Minibinder replacements against a nuclear transport factor 2 family protein

Target, a nuclear transport factor 2 family protein from Sphingobacteriaceae: MKTIKIFSLTLSLLFLLTNVKAGKPHPHAMYSVKFSITAFIDADTRGICDGLTDIIADNAKFSIIRGDDMWSFNKKQLVDHMESMSGIKQNCTTSWNIVESFNSYVLIKVKMKYPTFSRYNYVTMNECSDGWKITNISSIFIQ

Starting minibinder: NEEFLEIIDEAIEIAEEGIEEIEESDDDDDDDDEEETRKSVRELTRKLGKLLEPGSQYSEYVLQISKIARKPGMLPFLLQDLETLRAQAQ

All structures and binding effects described here were computed, not measured.

Candidate 1. The starting design, as the current lead, received E60I and D81E. Binder E60 on helix 3 had touched target I88, while D81 on helix 4 had hydrogen-bonded to target H81 and rested against M85. The complex was predicted to be less stable, and the lead was kept. Both new residues retained those partners, though binder T84 lost target Q90. The contacts did not clearly explain the decline.

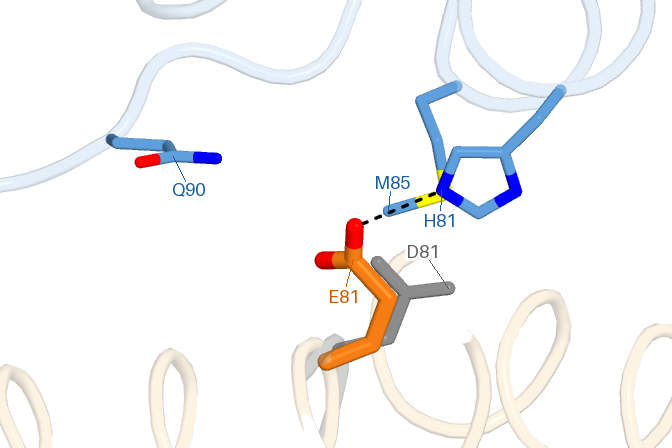
Binder D81E beside target H81, M85 and Q90, with the old side chain gray, the new one orange and target residues blue. Here and below, any dashes link polar atoms that lie close in one sampled model; the text counts only contacts that most of the models share.

Candidate 2. D81S shortened the binder's partner for target H81 and M85, and Q90G altered its terminal residue, which had hydrogen-bonded to target T116. This sequence was predicted to bind far more loosely and was dropped. Neither new residue held a steady contact. Serine was probably too short to reach the target helix, although the glycine may have shared the cost.

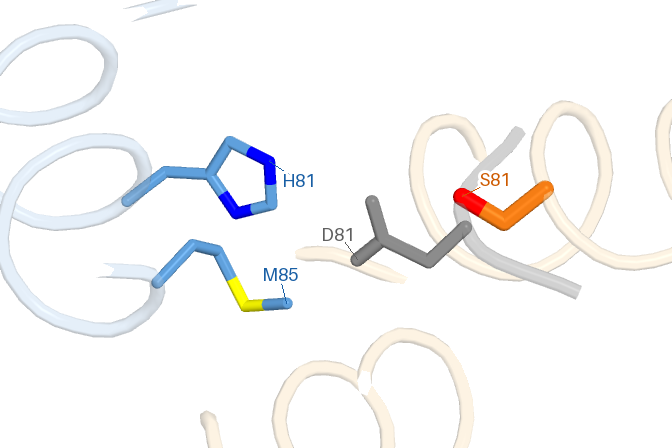
Binder D81S with target H81 and M85.

Candidate 3. Q88L changed a helix 4 glutamine that had hydrogen-bonded to the backbone of target K89 and N91 and lain against target Q90. On a quick pass, it seemed to hurt predicted binding badly, and the lead stayed. Leucine touched only N91, and binder T84 lost target Q90. A branched, nonpolar side chain probably fitted poorly against this loop's polar backbone.

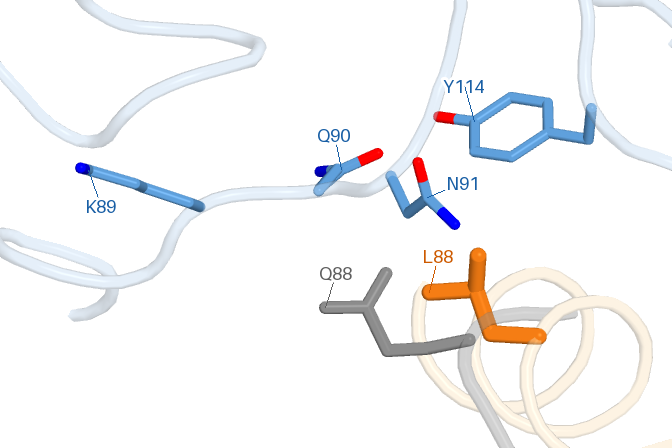
Binder Q88L with target K89, Q90, N91 and Y114.

Candidate 4. L79Y and A87W enlarged two helix 4 residues, which had touched target R66 and the target's Y114/F117 pair, respectively. Predicted affinity stood far below that of the current lead, so both were discarded. Tyrosine hydrogen-bonded to R66 and reached target W71. Tryptophan left Y114, lying against target F117, F141 and Q143, while binder T84 and Q88 lost target Q90. The added bulk may have displaced the helix end.

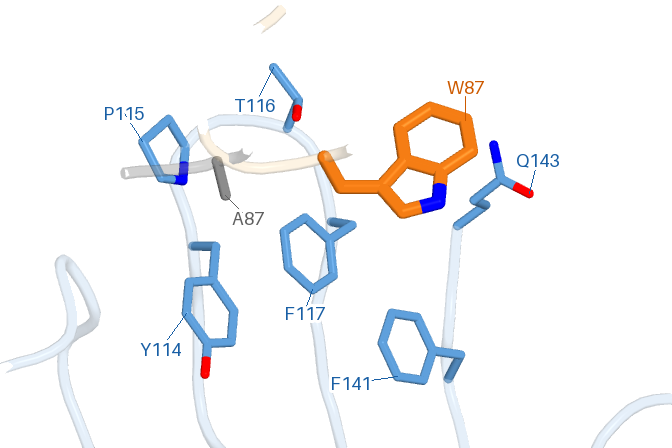
Binder A87W with target Y114, F117, F141 and Q143.

Candidate 5. A87I alone replaced the binder alanine beside target Y114 and F117. The variant behaved in the model as a severely compromised binder and was dropped. Isoleucine kept F117 but lost Y114, suggesting that the branched side chain seated poorly in this particular design.

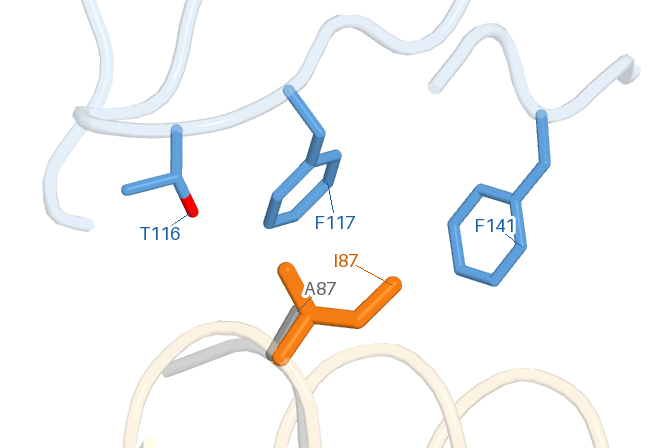
Binder A87I near target T116, F117 and F141, with the old binder laid onto the new pose.

Candidate 6. M74W changed the binder loop before helix 4, where methionine had touched target F73. The complex was predicted to be more stable, and this became the current lead. Tryptophan lay against target D80 and H81 instead. Its broad ring probably covered that helix surface well enough to outweigh lost contacts, including that of binder F77 with target L78.

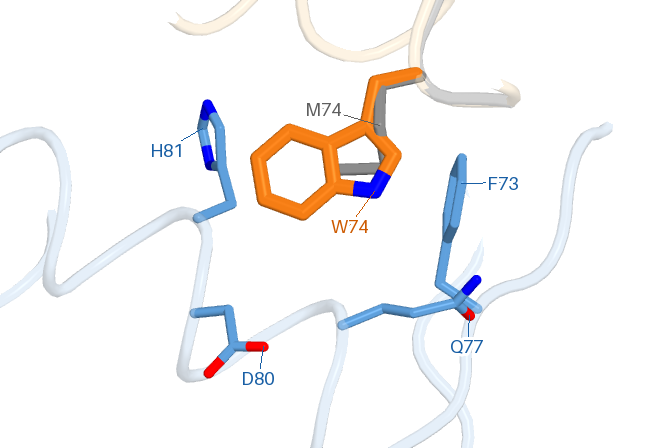
Binder M74W with target F73, Q77, D80 and H81.

Candidate 7. P76Q and F77E altered the start of helix 4. Binder P76 had rested on target W71 and F73, and F77 had sat among target F62, I64, F73, Q77 and H81. The sequence was predicted to bind far more loosely and was set aside. It yielded no reliable pose, so its contacts were unknown. Placing a charge in that largely hydrophobic patch was a plausible cause, as was losing proline's ring.

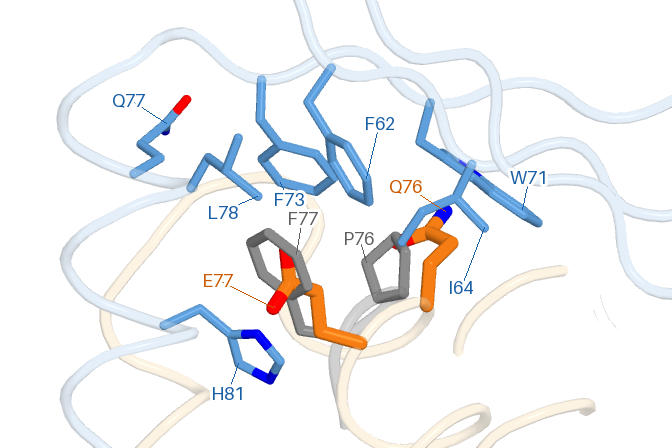
Binder F77E and P76Q laid onto the earlier design's pose, near target F62, I64, W71, F73 and H81.

Candidate 8. L79M replaced the binder leucine lying against target R66. At a glance it seemed neutral for predicted binding, and the lead was kept. Methionine retained R66 and added target W71, while binder E23 lost its packing with W71 and A87 lost target Y114. Another flexible, nonpolar side chain apparently served equally well.

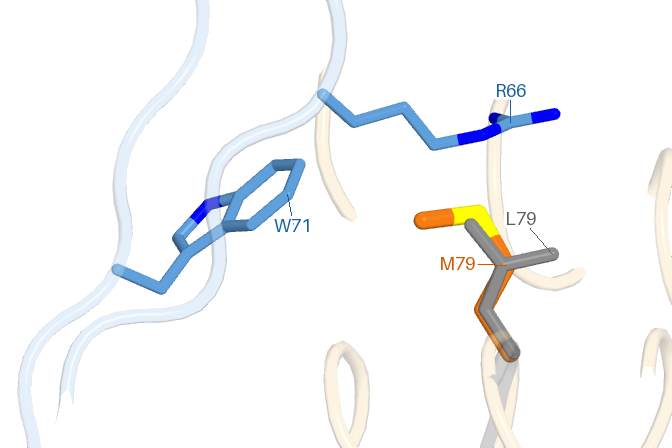
Binder L79M with target R66 and W71.

Candidate 9. E16I changed a helix 1 glutamate that had formed a salt bridge with target R66. Predicted affinity stood about level with that of the current lead, which stayed. Isoleucine rested against the arginine, and the backbone of binder A87 gained hydrogen bonding to target T116. The salt bridge appeared dispensable, perhaps because nonpolar contact compensated.

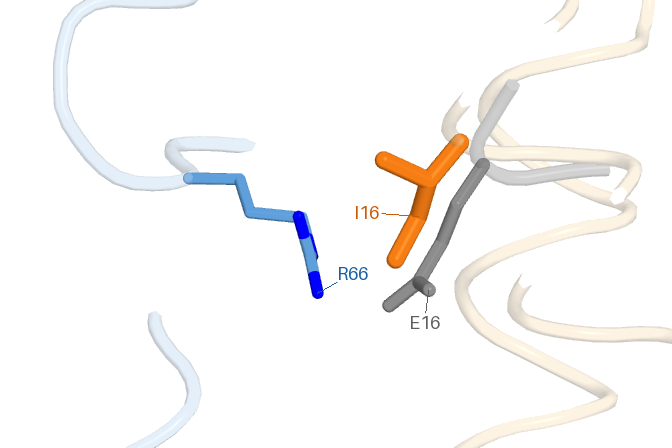
Binder E16I with target R66.

Candidate 10. E16W replaced the same partner of target R66, and A87I the binder alanine beside target Y114 and F117. The variant was modelled as roughly equivalent to the current lead and was not adopted. Tryptophan spread across target R66, D69 and W71. Isoleucine kept both aromatic partners this time and reached target R119. Its cost in candidate 5 thus seemed to depend on context, with either binder W16 or W74 possibly making the difference.

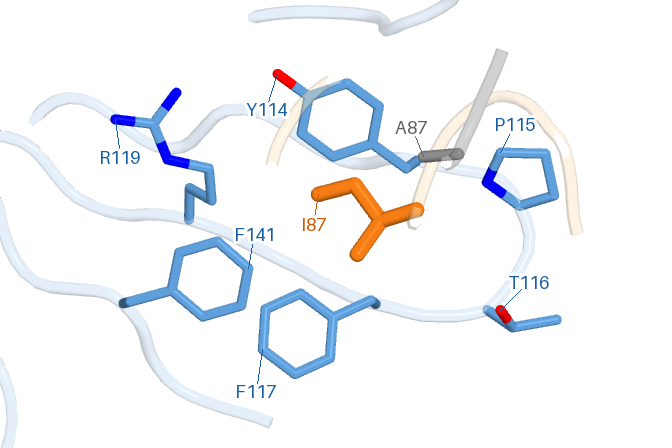
Binder A87I with target Y114, F117, R119 and F141.

Candidate 11. E60D shortened a helix 3 residue that had only grazed target S86 and I88. The complex was predicted to be about as stable as before, so the lead stayed. Aspartate just brushed I88, consistent with a peripheral position where side-chain length mattered little.

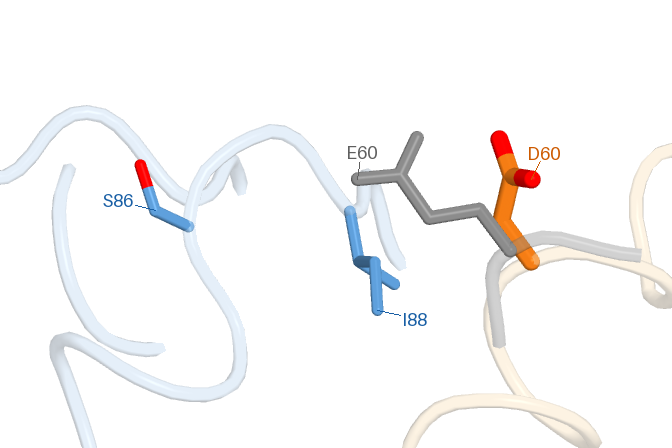
Binder E60D with target S86 and I88.

Candidate 12. Y61Q and I68V reduced two helix 3 residues. Binder Y61 had touched target M85 and I88, and I68 had touched target H81 and M85. The sequence was predicted to bind more tightly and became the current lead. Q61 kept I88 and V68 kept H81, both giving up M85. Binder E60 regained I88, Q80 reached target I64, and the A87 backbone hydrogen-bonded to target T116. Less bulk may have let the helices settle better, but neither replacement was tested alone.

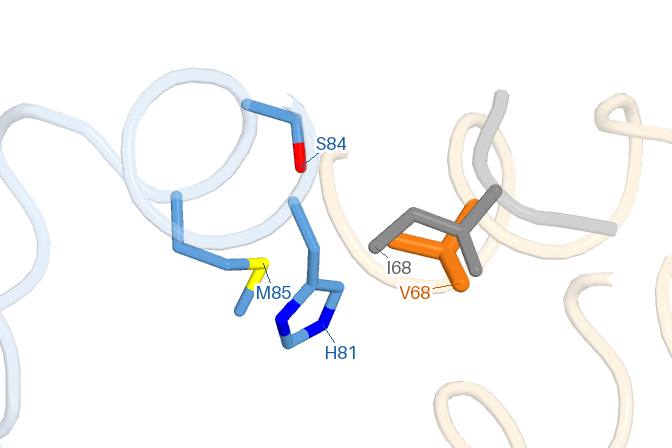
Binder I68V with target H81, S84 and M85.

Candidate 13. Q64Y changed a helix 3 contact with target M85 and I88. Q80K changed a helix 4 residue that had touched target I64 and F141 and hydrogen-bonded to S139. On a first look the pair seemed to hurt predicted binding, and it was dropped. Tyrosine added target S84 and a hydrogen bond to H81, but binder V68 lost H81. Lysine added target F62, lost the S139 bond and sat close to target R119. Charge repulsion and crowding by the ring were both plausible causes.

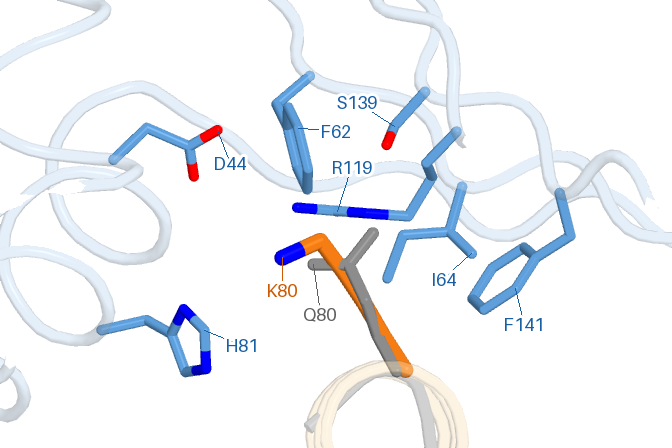
Binder Q80K with target F62, I64, R119, S139 and F141.

Candidate 14. Q80I replaced that same glutamine near target I64, S139 and F141, and Q90M the binder's terminal contact with target T116. Predicted affinity stood far below that of the current lead, and neither was retained. Isoleucine kept I64 and F141 but not the S139 bond, methionine still touched T116, and binder T84 lost a hydrogen bond to target R119. Isoleucine's branching near the backbone may have fitted badly, though the contacts did not explain so large a drop.

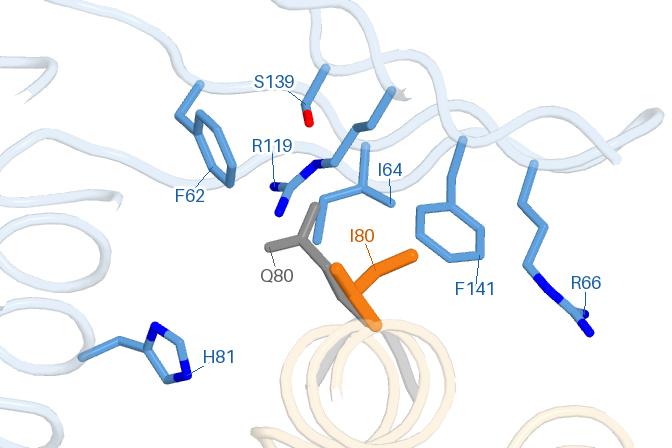
Binder Q80I with target I64, R119, S139 and F141.

Candidate 15. F77H changed the binder ring among target F62, I64, F73, Q77 and H81. Q88N shortened the binder residue that had touched target Q90 and Y114 and bonded to the N91 backbone. The variant was modelled as a compromised binder and was discarded. Histidine kept all but Q77, while asparagine bonded to the backbone of target K89 and N91 but lost its packing. A more polar ring probably suited the hydrophobic patch less well, though Q88N may also have contributed.

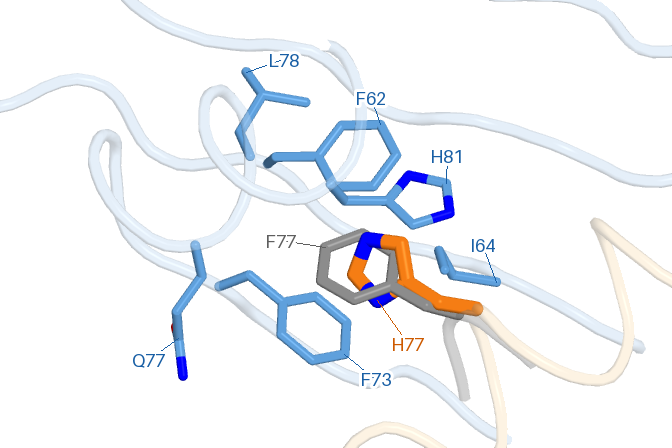
Binder F77H with target F62, I64, F73, Q77 and H81.

Candidate 16. Y58L and Q64K both fell on helix 3, where Y58 had made no steady target contact and Q64 had rested against target M85 and I88. The complex was predicted to be more stable, and this became the current lead. L58 also made no steady contact. Lysine kept both partners and hydrogen-bonded to the backbone of target S86, while binder Q57 gained a bond to the target K89 backbone. Lysine's long stem and polar tip plausibly suited this helix end, but an indirect effect of Y58L remained possible.

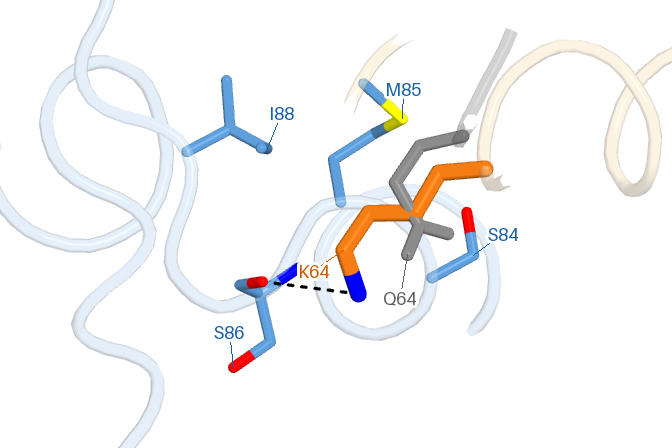
Binder Q64K with target S84, M85, S86 and I88.

Candidate 17. N1D changed the binder's first residue, which had no steady target contact. The sequence was predicted to bind about as tightly, and the lead was kept. Aspartate likewise stayed off the interface, which probably explained the result. A new salt bridge between binder E83 and target R119 brought no evident gain.

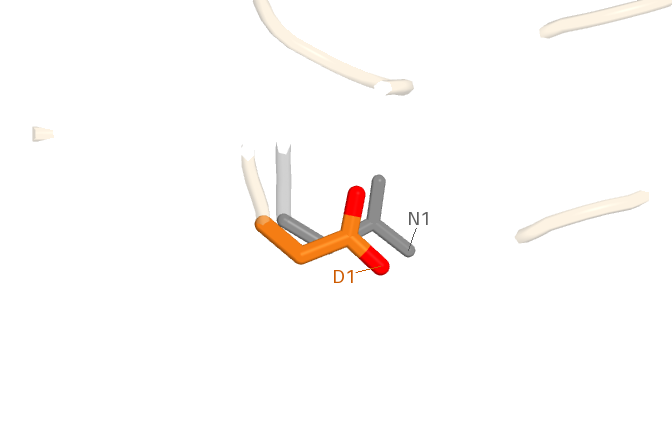
Binder N1D, with no target residue close enough to be drawn.

Candidate 18. Q80M replaced the binder's contact with target I64 and R119, and Q88A its hydrogen-bonding partner for the backbone of target K89 and N91. On a quick pass the pair seemed neutral for predicted binding and was not adopted. Methionine kept both partners and added target F141, while alanine only skimmed N91. Either the extra packing offset the lost bonds, or those bonds mattered less than leucine's poor fit in candidate 3.

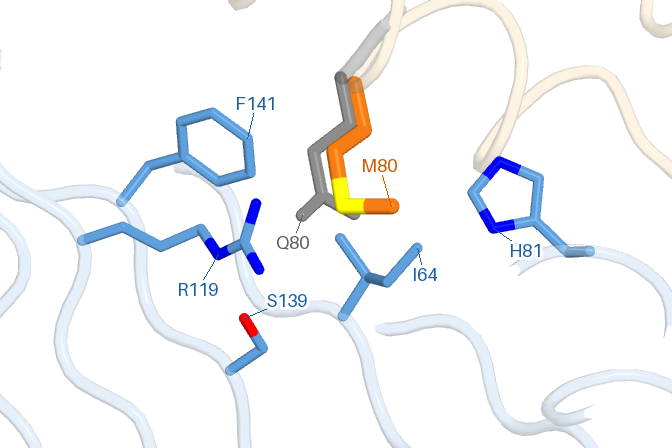
Binder Q80M with target I64, R119 and F141.

Candidate 19. A15V on helix 1 and S40A on helix 2 changed residues without steady target contacts. Predicted affinity stood about level with that of the current lead, which stayed. Neither new residue engaged the target, and these modest changes probably left the binding face intact.

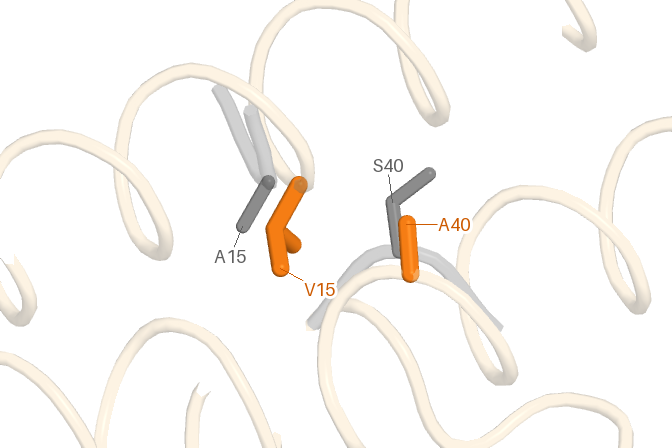
Binder A15V and S40A, with no target residue close enough to be drawn.

The best design overall was candidate 16, carrying Y58L, Y61Q, Q64K, I68V and M74W. It was predicted to bind far better than the starting design, with a confidently modelled interface.

Final minibinder: NEEFLEIIDEAIEIAEEGIEEIEESDDDDDDDDEEETRKSVRELTRKLGKLLEPGSQLSEQVLKISKVARKPGWLPFLLQDLETLRAQAQ

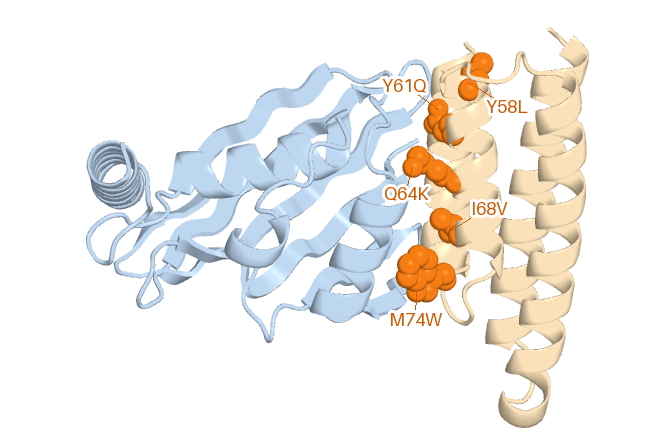
The whole final complex, with the target pale blue, the binder pale orange and side chains that differ from the start as orange spheres.

The predictions favored an interface carried by binder helix 4 and the loop before it. Tryptophan at 74, against target D80 and H81, was the only improvement isolated to one replacement. The better designs kept P76 against target W71 and F73, a nonpolar F77 ring in the patch around target F62 and I64, and D81 bonded to target H81. Binder position 80 suited neutral, unbranched glutamine or methionine, and 87 most reliably suited alanine. Glutamine at 88 matched the target's K89 to N91 backbone, although alanine was tolerated alongside M80.

On helix 3, the predictions favored the smaller Q61 and V68 together, and K64, introduced with L58, reaching the target S86 backbone. Binder position 16 accepted acidic or nonpolar residues beside target R66. They disfavored leucine at binder position 88 and, on evidence from paired replacements, polar or charged residues at 77, lysine or isoleucine at 80, a changed side chain at 81 and tryptophan at 87.